# Nanobody substitutions against a plasmid stabilization protein

A site that mixes greasy helical surface with lysines poses an awkward chemical problem: a binder has to cover the hydrocarbon without stranding charged and polar groups away from water. Here the site belonged to a plasmid stabilization protein from Gammaproteobacteria incertae sedis, and the binder was a 125-residue nanobody. Nothing was measured at the bench, so all structures and effects on binding are computed predictions.

Target sequence: MNHYKAVFSQNAVDGLLEISDYIALDKPVKAGSFVKELTTSLKKTLSIFPYSGKVVENLDLDKEIRIFSHGSYNNYYRVLDGKQTVEVLFIFNASRDIDSLITSL

Starting nanobody: QVQLVETGGGLVQPGGSLRLSCTASGFISLFSELNWVRQAPGKGLEWLSGILTIYGSTYYADSVKGRFTISRDNAKNTLYLQMNSLQPDDTAVYFCAKEDLLGIEPDDPEEQYIWGQGTQVTVSS

Predicted starting complex, target first:
Amino acid sequence: MNHYKAVFSQNAVDGLLEISDYIALDKPVKAGSFVKELTTSLKKTLSIFPYSGKVVENLDLDKEIRIFSHGSYNNYYRVLDGKQTVEVLFIFNASRDIDSLITSL
Amino acid sequence: QVQLVETGGGLVQPGGSLRLSCTASGFISLFSELNWVRQAPGKGLEWLSGILTIYGSTYYADSVKGRFTISRDNAKNTLYLQMNSLQPDDTAVYFCAKEDLLGIEPDDPEEQYIWGQGTQVTVSS
Repeated sequence: MNHYKAVFSQNAVDGLLEISDYIALDKPVKAGSFVKELTTSLKKTLSIFPYSGKVVENLDLDKEIRIFSHGSYNNYYRVLDGKQTVEVLFIFNASRDIDSLITSL
Repeated sequence: QVQLVETGGGLVQPGGSLRLSCTASGFISLFSELNWVRQAPGKGLEWLSGILTIYGSTYYADSVKGRFTISRDNAKNTLYLQMNSLQPDDTAVYFCAKEDLLGIEPDDPEEQYIWGQGTQVTVSS
């Protein structure tokens, strides 16, 4: 079984930074470990099981968008089989309604 | 391209101390981890310590916690490993490594992990 690499789009990078900066307002050390734990958990799981994330329903897109959850945060990603890569598109708090943001891709 | 160069290795007696340096050339992103890894004779790679560039968080393997200290001088773009209470089992080639925690492009996986050439540390009487 080939292992998939994980990459983060600029929107995902910006989202991760926004989350980590919010955590850092109170606990900078926890902000750093959050980033490392999230990226490590995502890479470890999706490198072997790229299709394990739940598919986002009710999207009118040519490609499926899937969710990898870490704590209270959802990583929205797609699988790029031809490159053996998962691409994280957005990272948001799980309570956020993202349907309009995803459909505006 | 980022290049990493280790210095500071050498021969030290048991119980001694040594400080390794790793100077980086090129840009290091906010979401990078700078690591020290070693390879003892006849053994595999052993991760020792890392420092996350955003916020400066440090991490240690249990085997070196309390004896080794990782630090970074951003102005000099240099990573350090202070090693105390060295024993013969610490004899190894020590590598500096950079991991980009976030990929930049799907087509460029090579820049996610970069190694220096290593510096030899020998602990012997």

Numbering is sequential along each chain and follows no antibody scheme. Each candidate was made from, and compared with, the best design so far, called the template. All substitutions were in the nanobody.

## L101S+Q112S

In CDR3, L101 rested against target T39 and made a backbone hydrogen bond to target K43, while Q112 grazed target A6. The variant looked like a far worse predicted binder than the template. No reliable pose emerged. Losing leucine's bulk probably mattered more than changing the peripheral glutamine.

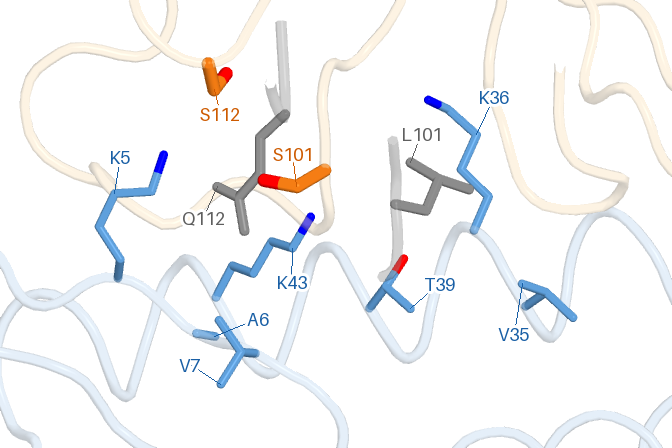
L101S+Q112S overlaid on the template's pose near target A6, T39 and K43, with old side chains gray, new ones orange and target residues blue. Dashes in these pictures mark polar contacts in a single prediction; the text follows the consensus of the predictions, so the two can differ.

## Y55A+L102G

Y55 in CDR2 hydrogen-bonded to target S20 and D21 and lay against target A24 and A31. L102 in CDR3 covered target F8 and V13. The nanobody ended up binding far worse in the prediction. It could not be placed confidently, and either truncation might have removed needed packing.

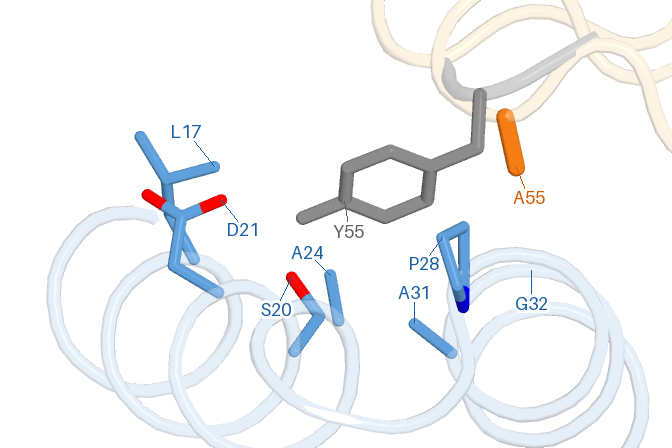
Y55A overlaid on the template's pose near target S20, D21, A24 and A31.

## E33Q+S57N

E33 in CDR1 formed a salt bridge with target K36, and S57 in CDR2 skimmed target P28, V29 and G32. With both substitutions in place, predicted binding was stronger, and this became the template.

Q33 hydrogen-bonded to target K36. N57 bonded to the backbone of target V29 and packed against target G32, although Y59 lost its bond to the target S33 backbone. Asparagine's longer reach plausibly helped, but its effect was not isolated.

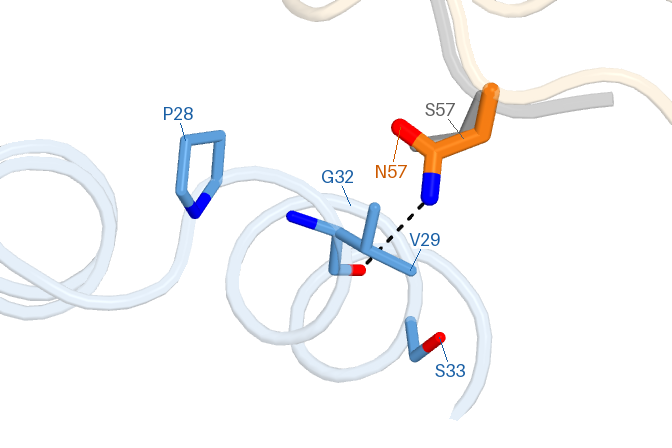
S57N beside target P28, V29, G32 and S33.

## Q33E+Y55G

Q33 held its hydrogen bond to target K36, and Y55 still engaged target S20, D21, A24 and A31. The pair made for a better predicted binder and was carried forward.

The salt bridge returned, G55 only brushed the target, and the pose shifted. I54 now met target V35, and N57 added packing against target V29 and a hydrogen bond to target S33, while F31 left target V13. Removing the ring may have let CDR2 settle against the helix, though the restored charge could also have contributed.

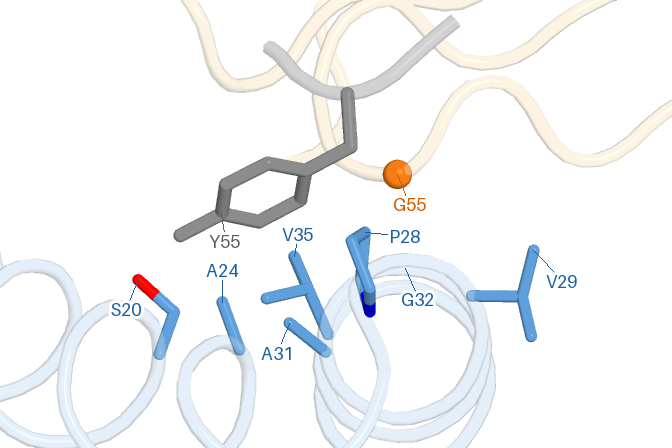
Y55G near target S20, A24, P28, V29 and G32.

## L52K+G55F

L52 in CDR2 lay against target G32 and K36, with G55 just reaching target P28, V29 and G32. Once these substitutions were introduced, the computed verdict was severe impairment. There was no dependable pose. Lysine might have repelled target K36, and phenylalanine might have crowded the shifted loop.

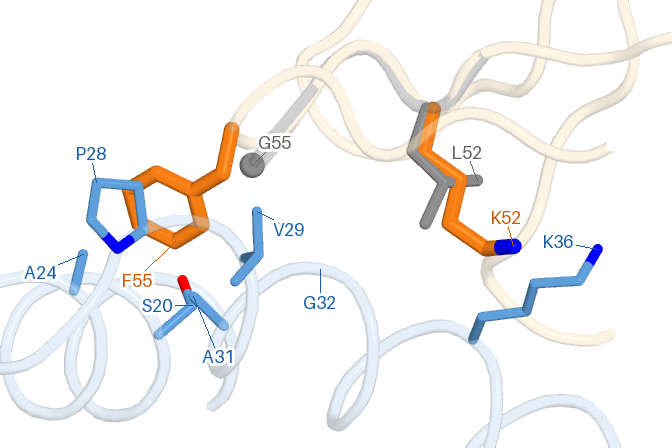
L52K+G55F overlaid on the template's pose near target P28, V29, G32 and K36.

## F31W+L101E

F31 in CDR1 sat on target L16, L17 and V35, and L101 made its backbone bond to target K43. This variant looked like a much poorer binder in the model.

Yet W31 added target V13, and E101 kept the backbone bond while gaining a salt bridge to target K36 and a hydrogen bond to target T39. The contacts did not explain the loss, though an oversized ring or the cost of dehydrating a carboxylate might.

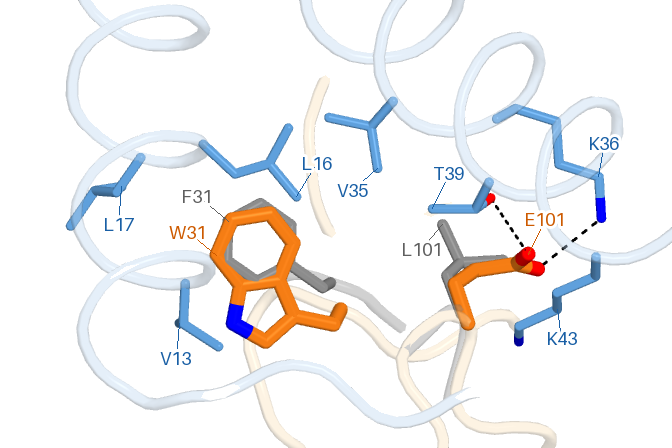
F31W+L101E among target V13, L16, L17, K36 and T39.

## L52T+I104T

L52 touched target G32 and K36, while I104 in CDR3 lay on target K5 and V7. Predicted binding ended up far worse. T104 kept both partners, but T52 retained only target K36, and L102 lost contact with target L16. The smaller, more polar threonines probably covered the surface less well.

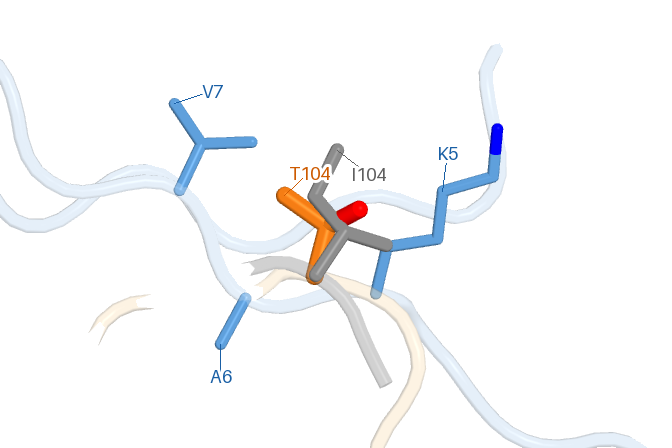
I104T beside target K5, A6 and V7.

## I54Q+G103Y

I54 in CDR2 contacted target A31 and V35, and G103 in CDR3 made a backbone hydrogen bond to target K43. With this pair in place, modelled binding was about the same, so the template stayed.

Q54 hydrogen-bonded to target S20 and touched target A31 and G32, while Y103 found target V7. Added packing elsewhere may have offset lost hydrogen bonds, including those from N57 to target S33 and from L101 to target K43.

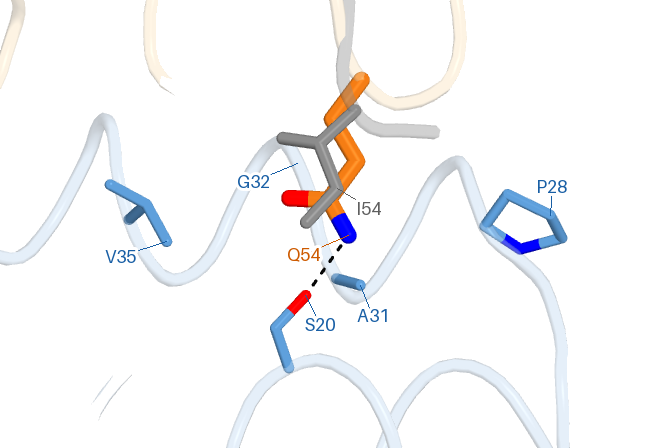
I54Q near target S20, A31, G32 and V35.

## F31M+E105R

F31 covered target L16, L17 and V35. E105 in CDR3 made a backbone bond to target K5 and leaned on target K43. These substitutions made for a far worse predicted binder.

M31 kept the same partners, R105 merely packed against target K5, and L102 lost target V13 and L16. Placing a positive charge near two lysines was a plausible liability, as was giving up the rigid ring.

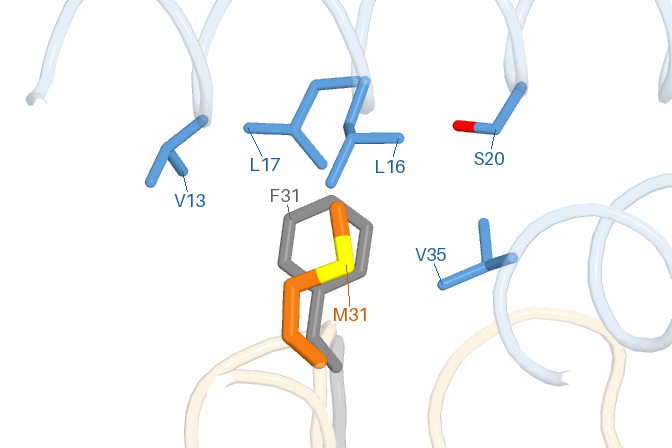
F31M beside target L16, L17 and V35.

## F31M+G103R

The same change at F31, on the target's hydrophobic patch, was paired with one at G103, whose backbone bonded to target K43. The predicted verdict was impairment, though less severe.

M31 again kept its neighbors, but R103 only grazed target A6, and both it and L101 lacked the backbone bond to target K43. New packing by I104 and P106 apparently did not compensate. Methionine was a shared suspect in two losses, without being tested alone.

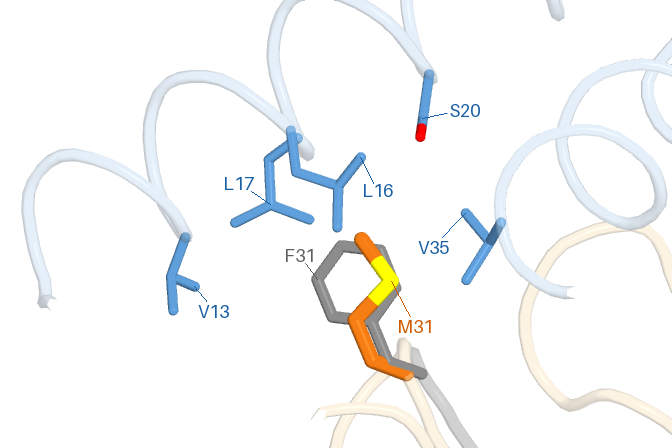
F31M with target V13, L16, L17, S20 and V35.

## I54L+D107Q

I54 touched target A31 and V35, and D107 in CDR3 formed a salt bridge with target K5. The variant looked neither better nor worse in predicted binding and was not kept.

L54 added target S20 and G32, and L101 reached target K36, while Q107 had no lasting contact. Either the salt bridge was worth little or the extra packing made up for it.

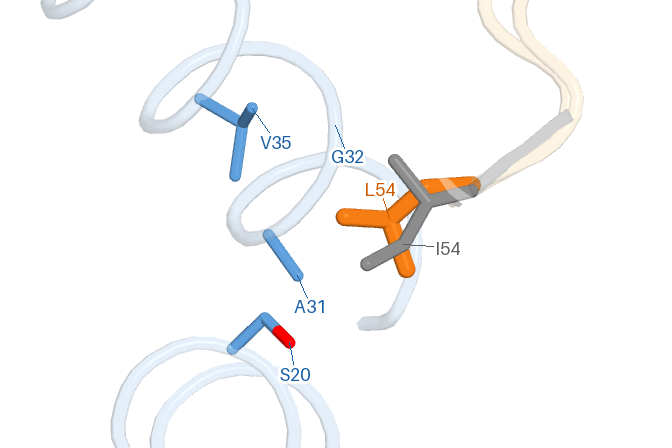
I54L among target S20, A31, G32 and V35.

## N57S+I104P

N57 hydrogen-bonded to target S33 and the target V29 backbone, and packed against target V29 and G32. I104 rested on target K5 and V7. The candidate ended up binding far worse in the model.

S57 kept only the backbone bond, P104 kept only target K5, and I54 lost target V35. Serine was probably too short, and proline may have constrained CDR3 unfavorably.

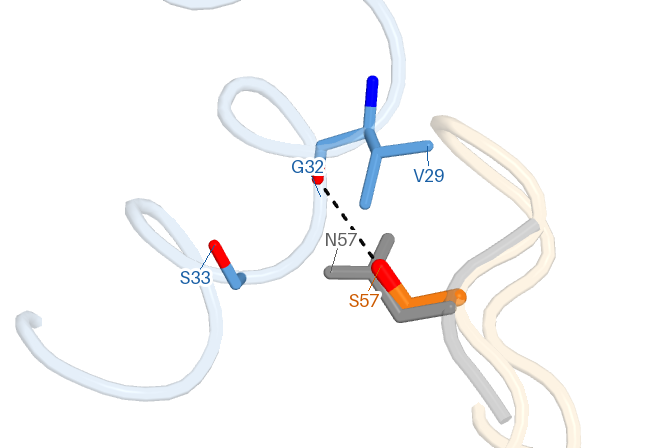
N57S beside target V29, G32 and S33.

## L101S+G103Y

Both L101 and G103 made backbone hydrogen bonds to target K43. With serine and tyrosine in place, predicted binding was far weaker, and no trustworthy pose remained. G103Y had been tolerated alongside I54Q, whereas both L101S candidates collapsed. That pointed to the leucine side chain, perhaps as support for the loop.

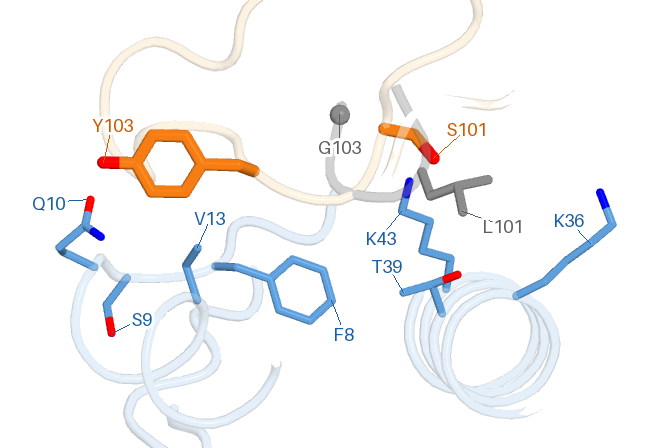
L101S+G103Y overlaid on the template's pose near target F8, V13, T39 and K43.

## I54L+L102W

I54 met target A31 and V35, while L102 nestled among target F8, V13 and L16. The pair made for a much worse computed binder, without a convincing pose. Since I54L had been tolerated with D107Q, the likelier cause was tryptophan overfilling a leucine-sized space.

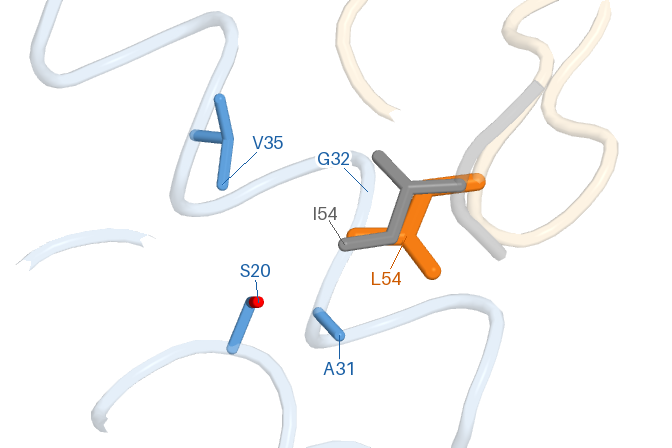
I54L near target S20, A31, G32 and V35.

## L52V+P106N

L52 lay against target G32 and K36, and P106 in CDR3 lightly touched target K5. The computed verdict was impairment. V52 lost target G32, as threonine had, and N106 made no persistent contact. Shorter side chains at position 52 seemed unable to span the gap, although removing proline could also have loosened CDR3.

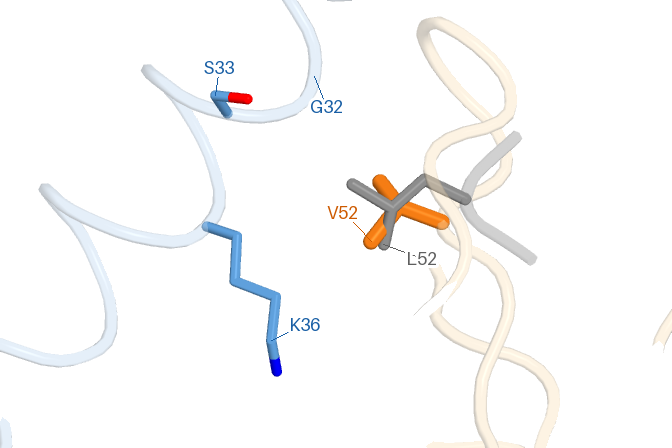
L52V beside target G32, S33 and K36.

## G103R+I104S

G103 made its backbone bond to target K43, and I104 lay across target K5 and V7. This variant looked like a better predicted binder and became the template.

R103 preserved the backbone bond. S104 hydrogen-bonded to the target A6 backbone and packed against target K5, A6 and K43. P106 gained target H3, while L102 lost target L16. A small hydroxyl side chain probably suited the strand's backbone, but arginine's share could not be separated.

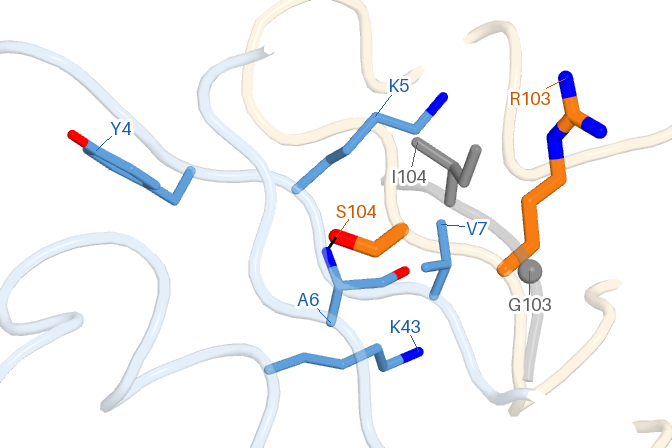
G103R+I104S near target K5, A6, V7 and K43.

## N57S+R103G

N57 engaged target V29, G32 and S33, while R103 bonded through its backbone to target K43. Predicted binding ended up far worse.

S57 retained only its bond to the target V29 backbone, and I54 lost target V35. G103 kept its bond, but S104 stopped packing against target A6 and K43. Despite new contacts from L101 and L102, both loops may have been less well seated.

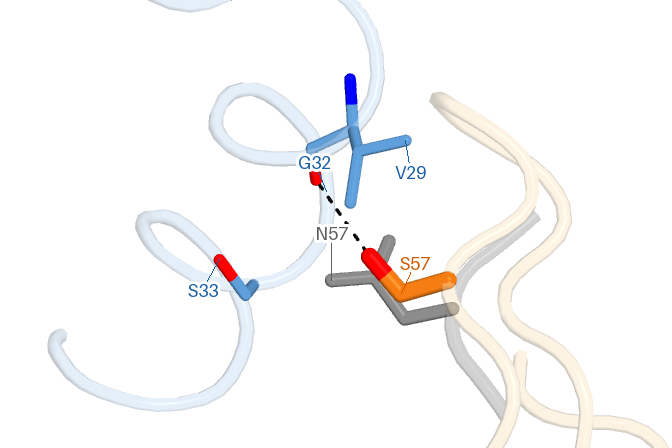
N57S with target V29, G32 and S33.

## N57T+R103G

The same positions changed again, starting from N57 against target V29, G32 and S33, and R103 bonded to target K43. With threonine and glycine in place, modelled binding was far weaker.

T57 kept both the bond and the packing at target V29 but missed target G32 and S33. I54 and S104 lost the same packing as before. This suggested that asparagine's reach mattered and that arginine helped position S104, though neither was isolated.

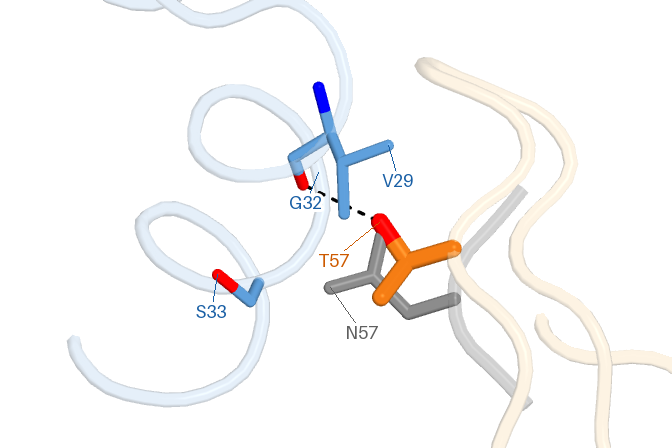
N57T beside target V29, G32 and S33.

## The resulting design and the target's preferences

The best design overall was the G103R+I104S candidate, which differed from the start by Y55G+S57N+G103R+I104S. It was predicted to bind far better than the starting nanobody, with a confidently modelled interface.

Final nanobody: QVQLVETGGGLVQPGGSLRLSCTASGFISLFSELNWVRQAPGKGLEWLSGILTIGGNTYYADSVKGRFTISRDNAKNTLYLQMNSLQPDDTAVYFCAKEDLLRSEPDDPEEQYIWGQGTQVTVSS

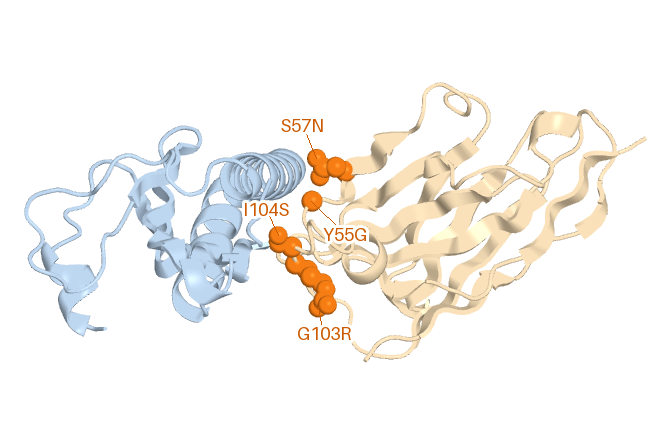
The whole final complex, with the target pale blue, the nanobody pale orange and side chains that differ from the start as orange spheres.

Against the target's helices, the predictions favored closely sized hydrophobic side chains: F31 on target L16, L17 and V35, L52 on target G32 and K36, and L102 between target V13 and the strand residue F8. Around them, they favored E33 paired with target K36, and the N57 amide reaching target V29 and S33, with glycine at nearby position 55. Position 54 appeared more forgiving, accepting leucine or glutamine.

In CDR3, the predictions favored backbone bonds from L101 and R103 to target K43, together with a small polar S104 against the target A6 backbone. Nanobody residues 105 to 107 completed the rim at target H3 and K5.

Because substitutions came in pairs, the rules for single positions remained inferences. The predictions generally favored keeping phenylalanine at 31 and avoiding shorter side chains at 52 and 57, positive charge at 52 and 105, polar residues at 101, and anything much larger or smaller than leucine at 102.